Engineer: How does a binder grip a patch of strands where long, positively charged side chains mingle with greasy ones and open backbone? That is the problem posed by this DUF6409 family protein from Streptomyces.

Target sequence: MNATTTVKPGTVIRAPHMVAGHLTGVRRGVVLGEFAKGDPTSGYLVWFYGAGPAQKATSLVFPRELKAVGTIDDMSERTLTTIARGLNGSTAGRTLWMEAGSKLAQKRAARRGC

Starting nanobody, numbered sequentially along its chain: QVQLQESGGGLVMTGGSLRLSCAVSGRTISDFDFAWFRQAPGKEREFVSGMSWDGSFKYSADSVKDRFTISRDKTKNTVYLQMNSLKPEDTAVYYCAAVDSDEDYDINDPSEYDYWGQGTQVTVSS

Folding the sequences together gives this model.
């Protein structure tokens, strides 16, 4: 077991996207949180942000099914804006929403410092 | 240069079994997600079964679920499709397809797979 790999809100993963029990594709998504807090074996709630809005494109993804590929730190300002807008008011995505907003502010401040 | 070569097709009676092989040259199978597609006469290619680059995730279409199993052998750099309880509606040309393991793709869209074999005929007689 690799105890050094941490999957948390804001981790970007690549995983199978299941909709109503059917595989639609393998694609990038962003982790919103664990299904049962403190228990990663319960699975992760993942928003496949390229496949639609969070209300329709969020699925449960189990740890063995995912490949971590990055975090929201690697996202463009445009992508971060999309994520922040799509999660506004979401209980399941609240942690990620706050972090996306913080990263946007950081990127905007850096642009002005140029 | 990546090449995929299917083998193992043939004529089989209803209820029989076959194992298809997809031998990969040029790169390691661990670089790709793999899928088997099939195409019956007069029909479009359809997804049959798929497997992630590390073998950790496998998925089969409802029509073949519990009858077909995708697998791999890294030492032979080969992907397999074990087909059990074959039915006449399984008659088709079967294709092995691959996509780089860091690409996003729709599972059912053949145009999103980068590498294809030539296909192997499977014929299931009643």
């Amino acid at each position: 077991m690799n105890a050094t790999t941490t999957v948390k809100p804001g981790t970007v993963i690549r995983a199978p996207h299941m909709v109503a029990g059917h595989l639609t594709g393998v694609r990038r998504g962003v982790v919103l949180g664990e299904f049962a807090k403190g228990d990663p074996t319960s699975g992760y709630l993942v928003w496949f942000y390229g496949a639609g809005p969070a209300q329709k494109a969020t699925s449960l993804v189990f740890p063995r099914e995912l490949k971590a590929v990055g975090t929201i730190d690697d996202m463009s300002e445009r992508t971060l804006t999309t994520i922040a807008r799509g999660l506004n008011g979401s209980t399941a995505g609240r942690t990620l929403w706050m972090e996306a907003g913080s990263k946007l502010a950081q990127k905007r401040a850096a642009r002005r410092g140029c | 240069q990546v090449q995929l070569q299917e083998s193992g097709g043939g004529l089989v009676m209803t209820g029989g079994s076959l194992r298809l092989s997809c031998a990969v040259s040029g790169r390691t199978i661990s670089d790709f997600d793999f899928a088997w597609f099939r195409q019956a006469p007069g029909k479009e290619r359809e997804f049959v079964s798929g497997m992630s680059w590390d073998g950790s995730f496998k998925y089969s279409a409802d029509s073949v679920k519990d009858r077909f199993t995708i697998s791999r052998d890294k030492t032979k750099n080969t992907v397999y499709l074990q087909m059990n309880s074959l039915k006449p509606e399984d008659t088709a040309v079967y294709y092995c397809a691959a996509v780089d393991s860091d690409e996003d793709y729709d599972i059912n869209d053949p145009s999103e797979y980068d590498y294809w074999g030539q296909g192997t005929q499977v014929t299931v007689s009643s």

Analyst: It needs partners for the charges, cover for the nonpolar groups and hydrogen bonds to the backbone. At the start, the binder's CDR3 loop runs along target residues Leu23 to Arg28, while CDR2 lies against target Pro16, Met18 and Leu23 and reaches Arg64 to Lys67. All structures and binding outcomes here are computed predictions, not measurements. Each variant is built on the best design so far and compared with it, and its edits stay only if it improves on that design.

Engineer: What happens with p.Trp53Phe in CDR2, plus p.Ser101Thr and p.Asp104Ala in CDR3?

Analyst: The modelled interaction gets much weaker. Binder Trp53 rests against target Lys67, the backbone of binder Ser101 bonds to target Arg14, and binder Asp104 forms a salt bridge and a hydrogen bond with target Arg28. Alanine can supply neither, which may matter, but the variant has no reliable placement to show which edit hurts.

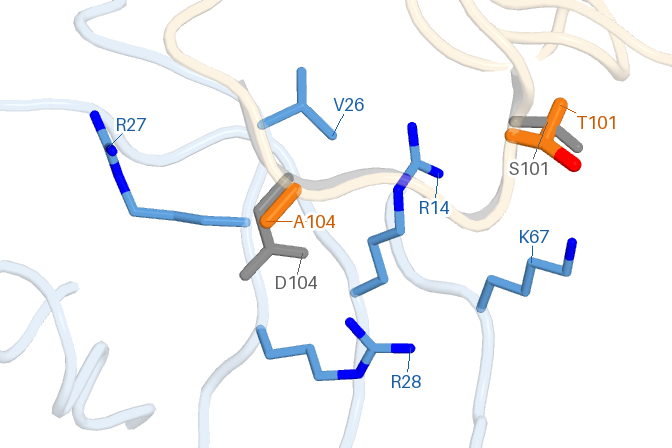
Edits p.Asp104Ala and p.Ser101Thr are laid onto the earlier pose near target Arg14, Arg27 and Arg28, with old side chains gray, new ones orange and target residues blue. Here and below, any dashes link polar atoms that lie close in one sampled model; the text follows the consensus of the predictions, so the two can differ.

Engineer: And p.Tyr59His in CDR2 with p.Tyr105Asp in CDR3?

Analyst: That variant is predicted to bind far more weakly. Binder Tyr59 covers target Met18, His22 and Leu23, while binder Tyr105 lies on target Val26 and pairs with its backbone. Smaller, more polar replacements plausibly give up nonpolar contact, though their positions are unresolved.

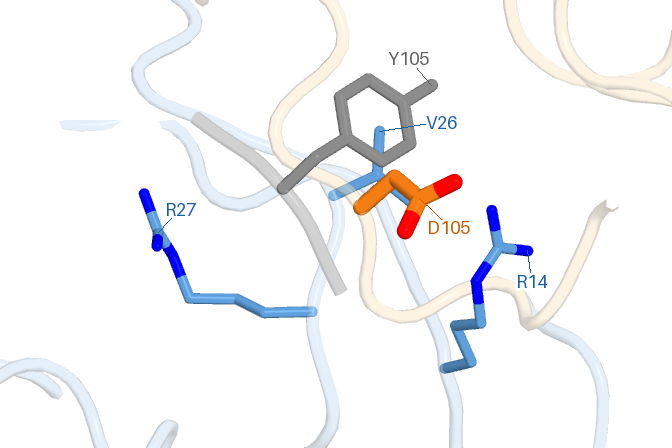
Edit p.Tyr105Asp is laid onto the earlier pose beside target Arg14, Val26 and Arg27.

Engineer: What about p.Tyr59Phe, p.Ser101Thr and p.Asp106Glu?

Analyst: Predicted binding is weaker, with no dependable pose. Phenylalanine lacks the hydroxyl through which binder Tyr59 bonds to the backbone of target Leu23. Glutamate keeps the charge that binder Asp106 offers target Arg27 but extends its reach, and threonine adds a branch. Even conservative edits may upset the geometry.

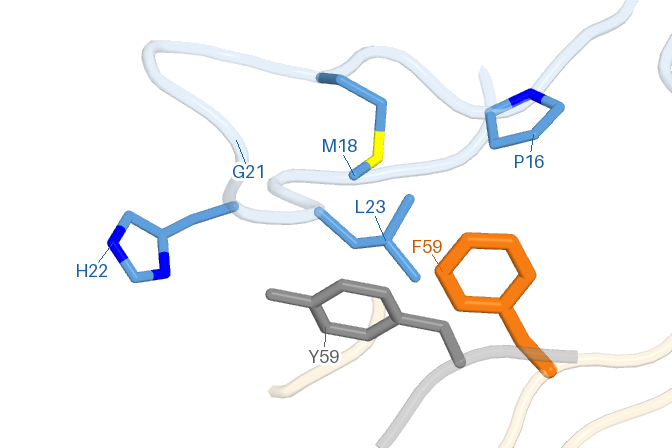
Edit p.Tyr59Phe is shown with target Met18, His22 and Leu23.

Engineer: Suppose CDR3 takes p.Ser101Asn and p.Asp106Ile.

Analyst: The modelled interaction weakens sharply. Isoleucine cannot reproduce the salt bridge from binder Asp106 to target Arg27. Binder Ser101 meets target Arg14 through its backbone, which asparagine could also do, so the missing charge is a plausible cause. The geometry is too uncertain to confirm it.

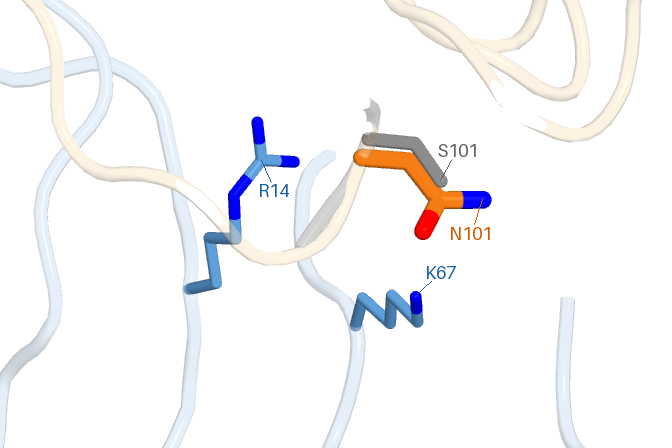
Edit p.Ser101Asn is shown with target Arg14 and Lys67.

Engineer: How do p.Tyr105Arg and p.Asn108Thr fare in that loop?

Analyst: They give much weaker predicted binding and no settled arrangement. Binder Asn108 has no steady contact to lose. Replacing binder Tyr105, however, removes the ring over target Val26 and brings positive charge toward target Arg14 and Arg27, which probably suits this surface poorly.

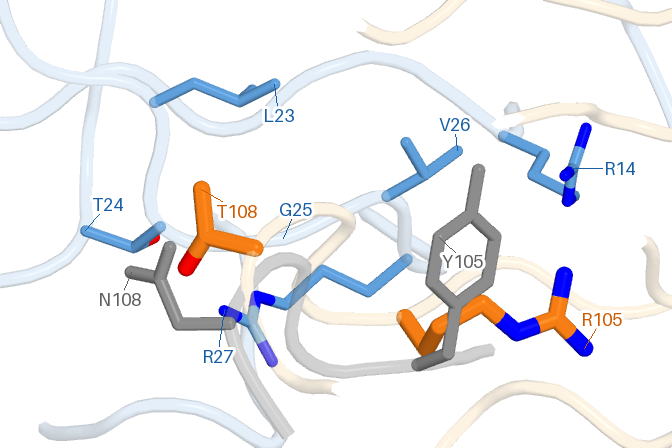
Edits p.Tyr105Arg and p.Asn108Thr are laid onto the earlier pose near target Arg14, Val26 and Arg27.

Engineer: In CDR2, what comes of p.Phe57Asn and p.Tyr59Met?

Analyst: The variant is expected to bind much more weakly. Binder Phe57 sits against target Pro16, Leu23 and Glu65, and binder Tyr59 shares the Leu23 contact. No trustworthy pose emerges, but a small amide and a flexible chain seem poor substitutes for broad rings on this patch.

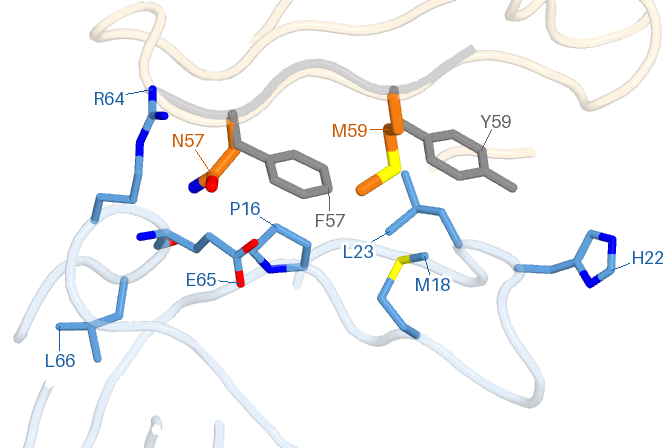
Edits p.Phe57Asn and p.Tyr59Met are laid onto the earlier pose by target Pro16, Met18 and Leu23.

Engineer: What if p.Asp33Ser in CDR1 accompanies p.Ser56Lys in CDR2?

Analyst: The modelled interaction becomes far weaker, and its geometry is unclear. Serine removes the charge that pairs binder Asp33 with target Arg14. Lysine puts a positive charge where binder Ser56 hydrogen-bonds with target Arg64. Either could be costly beside an arginine.

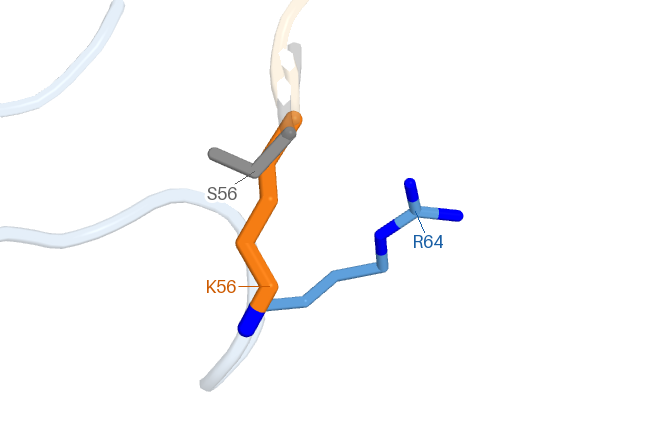
Edit p.Ser56Lys is laid onto the earlier pose next to target Arg64.

Engineer: And the CDR3 neighbours p.Asp106Lys and p.Ile107Phe?

Analyst: Predicted binding is much weaker. Lysine reverses the charge facing target Arg27. Binder Ile107 nestles against target Leu23 and Thr24 and bonds backbone to backbone with Thr24, a fit that a ring might crowd. Both explanations are inferences, since the variant cannot be placed reliably.

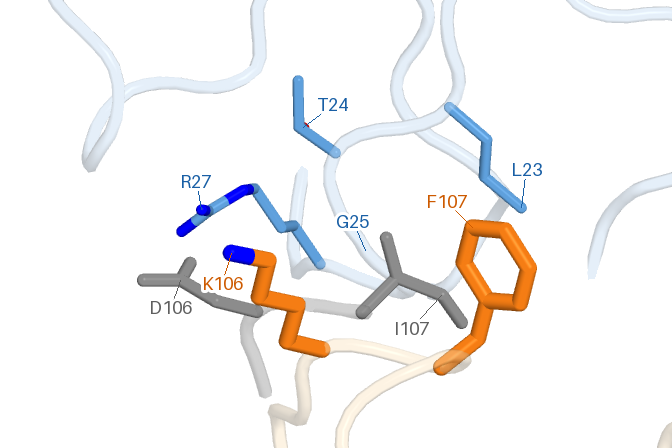
Edits p.Asp106Lys and p.Ile107Phe are shown with target Leu23, Thr24 and Arg27.

Engineer: How about p.Asp104Glu with p.Ile107Val?

Analyst: The modelled interaction is essentially unchanged, so neither edit is kept. Binder Glu104 still lies along target Arg27 and Arg28 and bonds to the latter's backbone, but the salt bridge disappears. Binder Val107 keeps the backbone bond to target Thr24 and the Leu23 contact, with its other close contact shifting from Thr24 to Gly25. That salt bridge appears dispensable, at least in this combination.

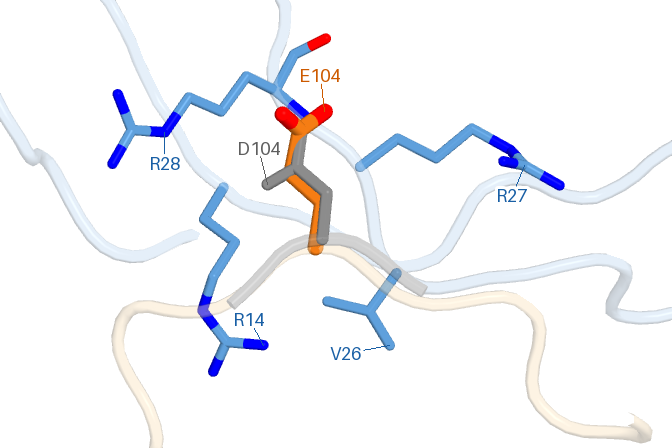
Edit p.Asp104Glu is shown with target Arg27 and Arg28.

Engineer: What do p.Ser56Asp, p.Phe57Tyr and p.Ser101Val do?

Analyst: Together they weaken the modelled interaction greatly, leaving no credible pose. Aspartate might be expected to suit target Arg64, though it could disturb the hydrogen bonds of binder Ser56. Tyrosine adds a hydroxyl near target Pro16 and Glu65, and valine puts a nonpolar branch near target Arg14. The old contacts single out no cause.

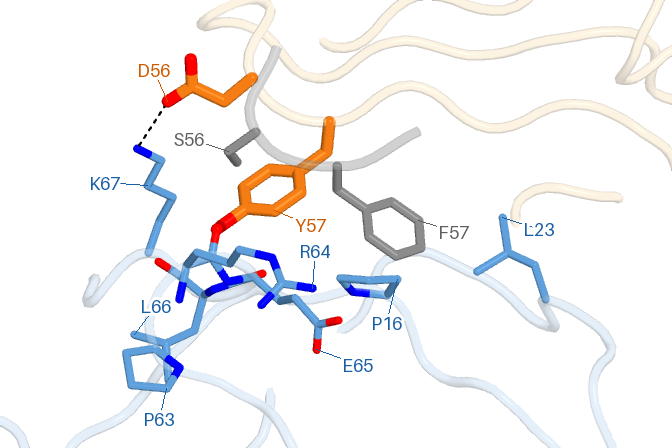
Edits p.Ser56Asp and p.Phe57Tyr are shown with target Pro16, Arg64 and Glu65.

Engineer: What about p.Ser52Met in CDR2 and p.Ser101Asp in CDR3?

Analyst: This variant is predicted to bind more tightly and becomes the best design so far. Binder Ser52 had no steady contact, whereas Met52 reaches target Val26. Binder Asp101 keeps the backbone bond to target Arg14 and adds negative charge in a basic neighbourhood. Binder Trp53 also gains contact with target Arg14, Pro16 and Glu65, while binder Phe57 leaves target Leu23. Added nonpolar cover and charge complementarity could both contribute.

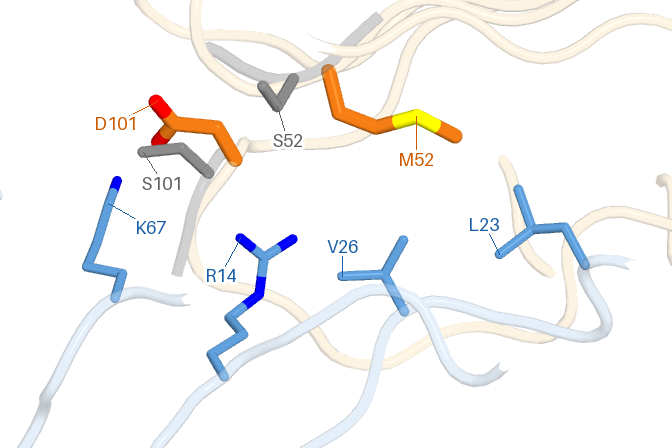
Edits p.Ser52Met and p.Ser101Asp are shown with target Arg14, Val26 and Lys67.

Engineer: On that design, what follows from p.Tyr59Phe and p.Asp106Arg?

Analyst: A much weaker modelled interaction, with no firm placement. The hydroxyl linking binder Tyr59 to the backbone of target Leu23 goes, and arginine replaces the acid facing target Arg27. Repulsion may compound the missing hydrogen bond.

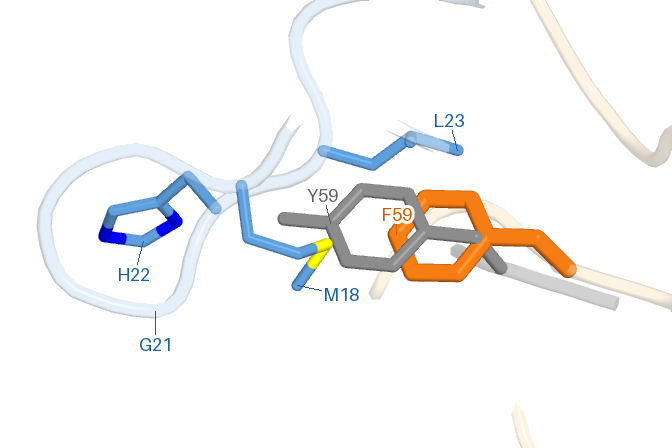
Edit p.Tyr59Phe is shown with target Met18, Gly21, His22 and Leu23.

Engineer: And p.Trp53Gln in CDR2 with p.Glu103Gln in CDR3?

Analyst: The modelled interaction gets stronger, and both edits carry forward. Binder Trp53 leaned on target Arg14, Ala15, Pro16, Glu65 and Lys67. Gln53 instead hydrogen-bonds to the backbones of target Arg14 and Glu65 and to the Arg14 side chain. Binder Gln103 preserves the backbone bond to target Arg14. Elsewhere, binder Asp101 gains a salt bridge with target Lys67, and binder Phe57 returns to target Leu23. A slim amide seems to suit these polar groups better than a bulky ring, though the edits are not tested separately.

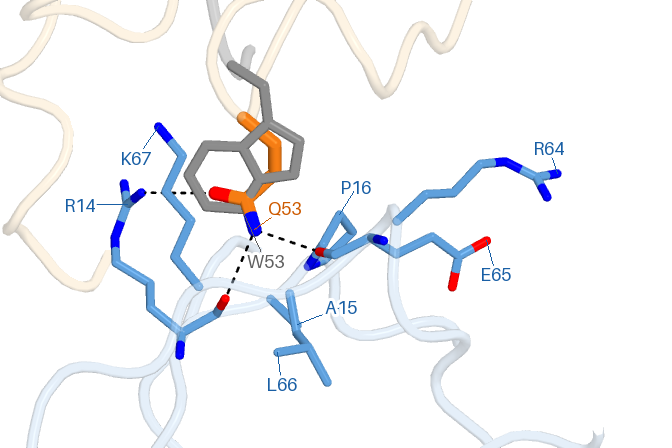
Edit p.Trp53Gln is shown with target Arg14, Pro16, Glu65 and Lys67.

Engineer: What happens with p.Ser56Asn, p.Ile107Val and, further along CDR3, p.Asp114Lys?

Analyst: Predicted binding tightens, making this the best design so far. Binder position 56 only grazes target Arg64 before and after, and binder position 114 has no steady contact either way. Binder Val107 matches isoleucine's contacts with target Leu23, Thr24 and Gly25, including the backbone bond. Binder Tyr59 regains contact with target Met18, but the edited residues' own contacts do not explain the gain.

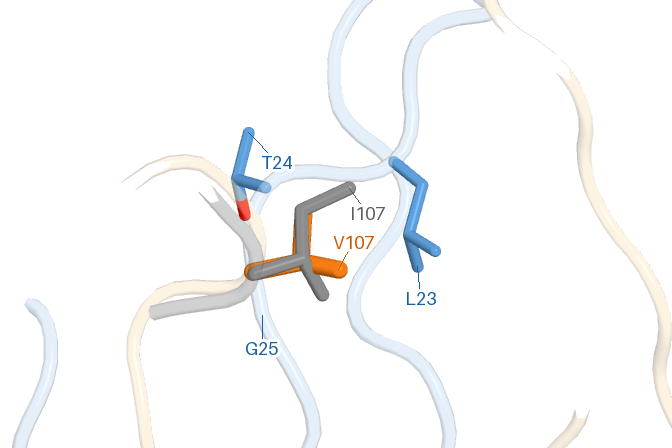
Edit p.Ile107Val is shown with target Leu23, Thr24 and Gly25.

Engineer: How does CDR2 respond to p.Phe57Pro and p.Tyr59Asp?

Analyst: The variant is predicted to bind far more weakly and finds no convincing pose. It loses the binder rings covering target Pro16, Met18 and Leu23. Proline also constrains the backbone, and aspartate brings charge to a largely nonpolar patch, so shape and chemistry probably both suffer.

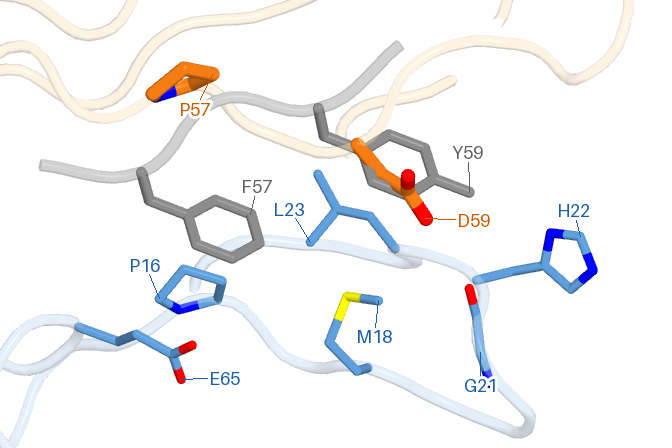
Edits p.Phe57Pro and p.Tyr59Asp are laid onto the earlier pose near target Pro16, Met18 and Leu23.

Engineer: What of p.Asp33Glu with p.Asp104Trp?

Analyst: The modelled interaction is far weaker. Glutamate lengthens the binder acid paired with target Arg14, while tryptophan replaces the compact acid at target Arg28 with a large neutral ring. The second is the more drastic change, but without a dependable structure the blame stays open.

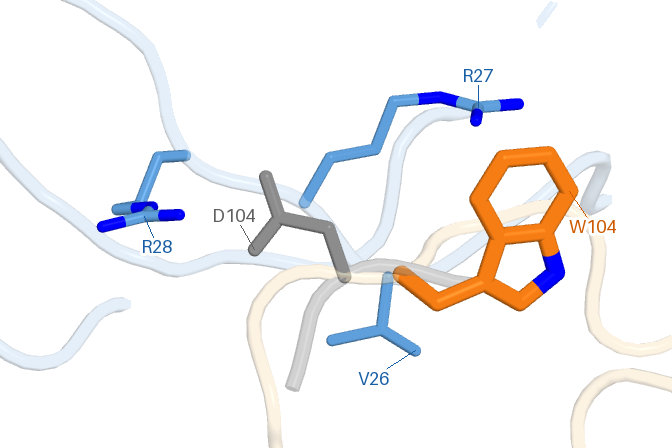
Edit p.Asp104Trp is laid onto the earlier pose beside target Val26, Arg27 and Arg28.

Engineer: And p.Tyr59Met with p.Gln103Asp?

Analyst: Predicted binding weakens greatly. Binder Met59 still touches target Leu23 but loses tyrosine's bond to its backbone and the contacts with target Met18 and His22. Binder Asp103 merely brushes target Arg14 and Val26, without the backbone bond to Arg14. Binder Gln53 loses its bonds to that arginine too, and binder Met52 shifts from target Leu23 to Pro16. Adding an acid near an arginine is apparently not enough when the surrounding fit loosens.

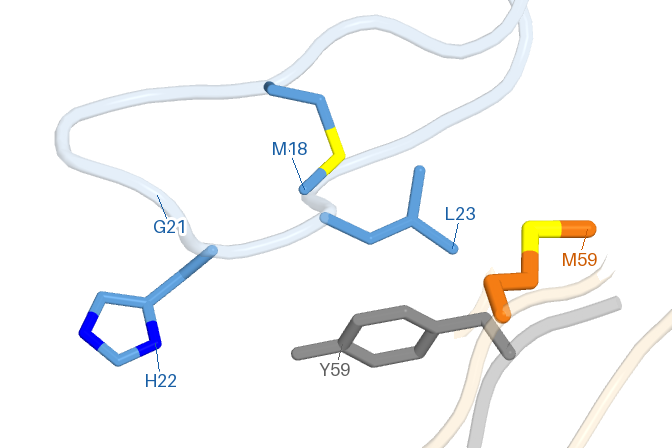
Edit p.Tyr59Met is shown with target Met18, His22 and Leu23.

Engineer: Suppose CDR3 takes p.Asp104Val, p.Val107Trp and p.Asn108Tyr.

Analyst: Expected binding is much weaker, and the placement is uncertain. Valine cannot make the polar links from binder Asp104 to target Arg28. Tryptophan may be too large where binder Val107 fits against target Leu23 to Gly25, and tyrosine adds bulk where binder Asn108 only skims Leu23.

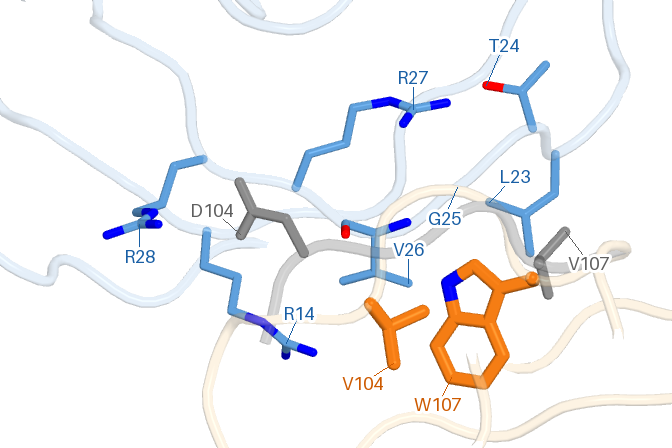
Edits p.Asp104Val and p.Val107Trp are laid onto the earlier pose along target Leu23 to Arg28.

Engineer: What do p.Asp104Gln and p.Tyr105Met give?

Analyst: A much weaker modelled interaction that settles into no clear pose. Glutamine can hydrogen-bond but offers target Arg28 no charge, and methionine lacks the flat face that binder Tyr105 presents to target Val26. Either loss might unsettle the loop's backbone pairing.

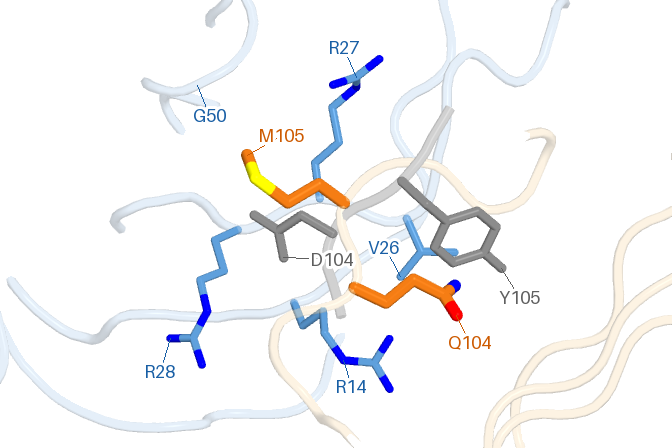
Edits p.Asp104Gln and p.Tyr105Met are laid onto the earlier pose near target Val26, Arg27 and Arg28.

Engineer: Which design comes out best overall?

Analyst: The one carrying p.Ser52Met, p.Trp53Gln, p.Ser56Asn, p.Ser101Asp, p.Glu103Gln, p.Ile107Val and p.Asp114Lys. It is predicted to bind far more tightly than the start, with moderate confidence in its interface.

Final sequence: QVQLQESGGGLVMTGGSLRLSCAVSGRTISDFDFAWFRQAPGKEREFVSGMMQDGNFKYSADSVKDRFTISRDKTKNTVYLQMNSLKPEDTAVYYCAAVDDDQDYDVNDPSEYKYWGQGTQVTVSS

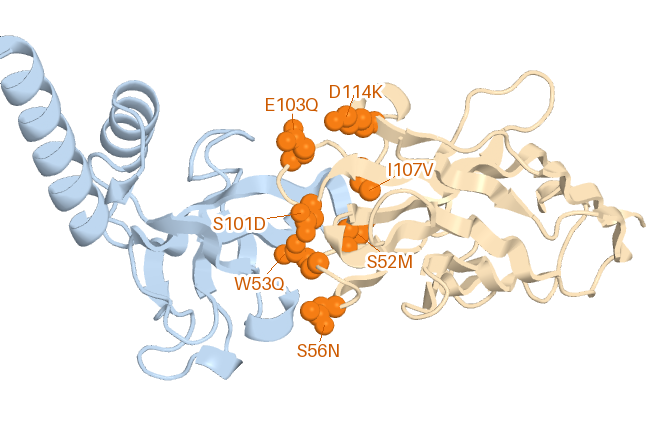
The final complex shows the target in pale blue, the binder in pale orange and side chains that differ from the start as orange spheres.

Engineer: So what does this target want from a binder?

Analyst: The predictions favor acids at binder positions 33, 101, 104 and 106, facing target Arg14, Lys67, Arg28 and Arg27 respectively. Aspartate serves at each, with glutamate apparently tolerated at 104. They also favor glutamine at binder 53, bonding to target Arg14 and Glu65, and a backbone at binder 103 positioned to meet Arg14.

On the nonpolar side, they favor binder Phe57 and Tyr59 over target Pro16, Met18 and Leu23, with the tyrosine hydroxyl intact, and binder Met52 and Tyr105 against target Val26. Valine or isoleucine suits binder 107, whose backbone, like that of Tyr105, pairs with the target strand.

Because the edits come in groups, each preference is an inference. The pattern argues against positive charge facing the target's arginines, bulky rings at binder 104 or 107, and removing the rings at binder 57, 59 or 105.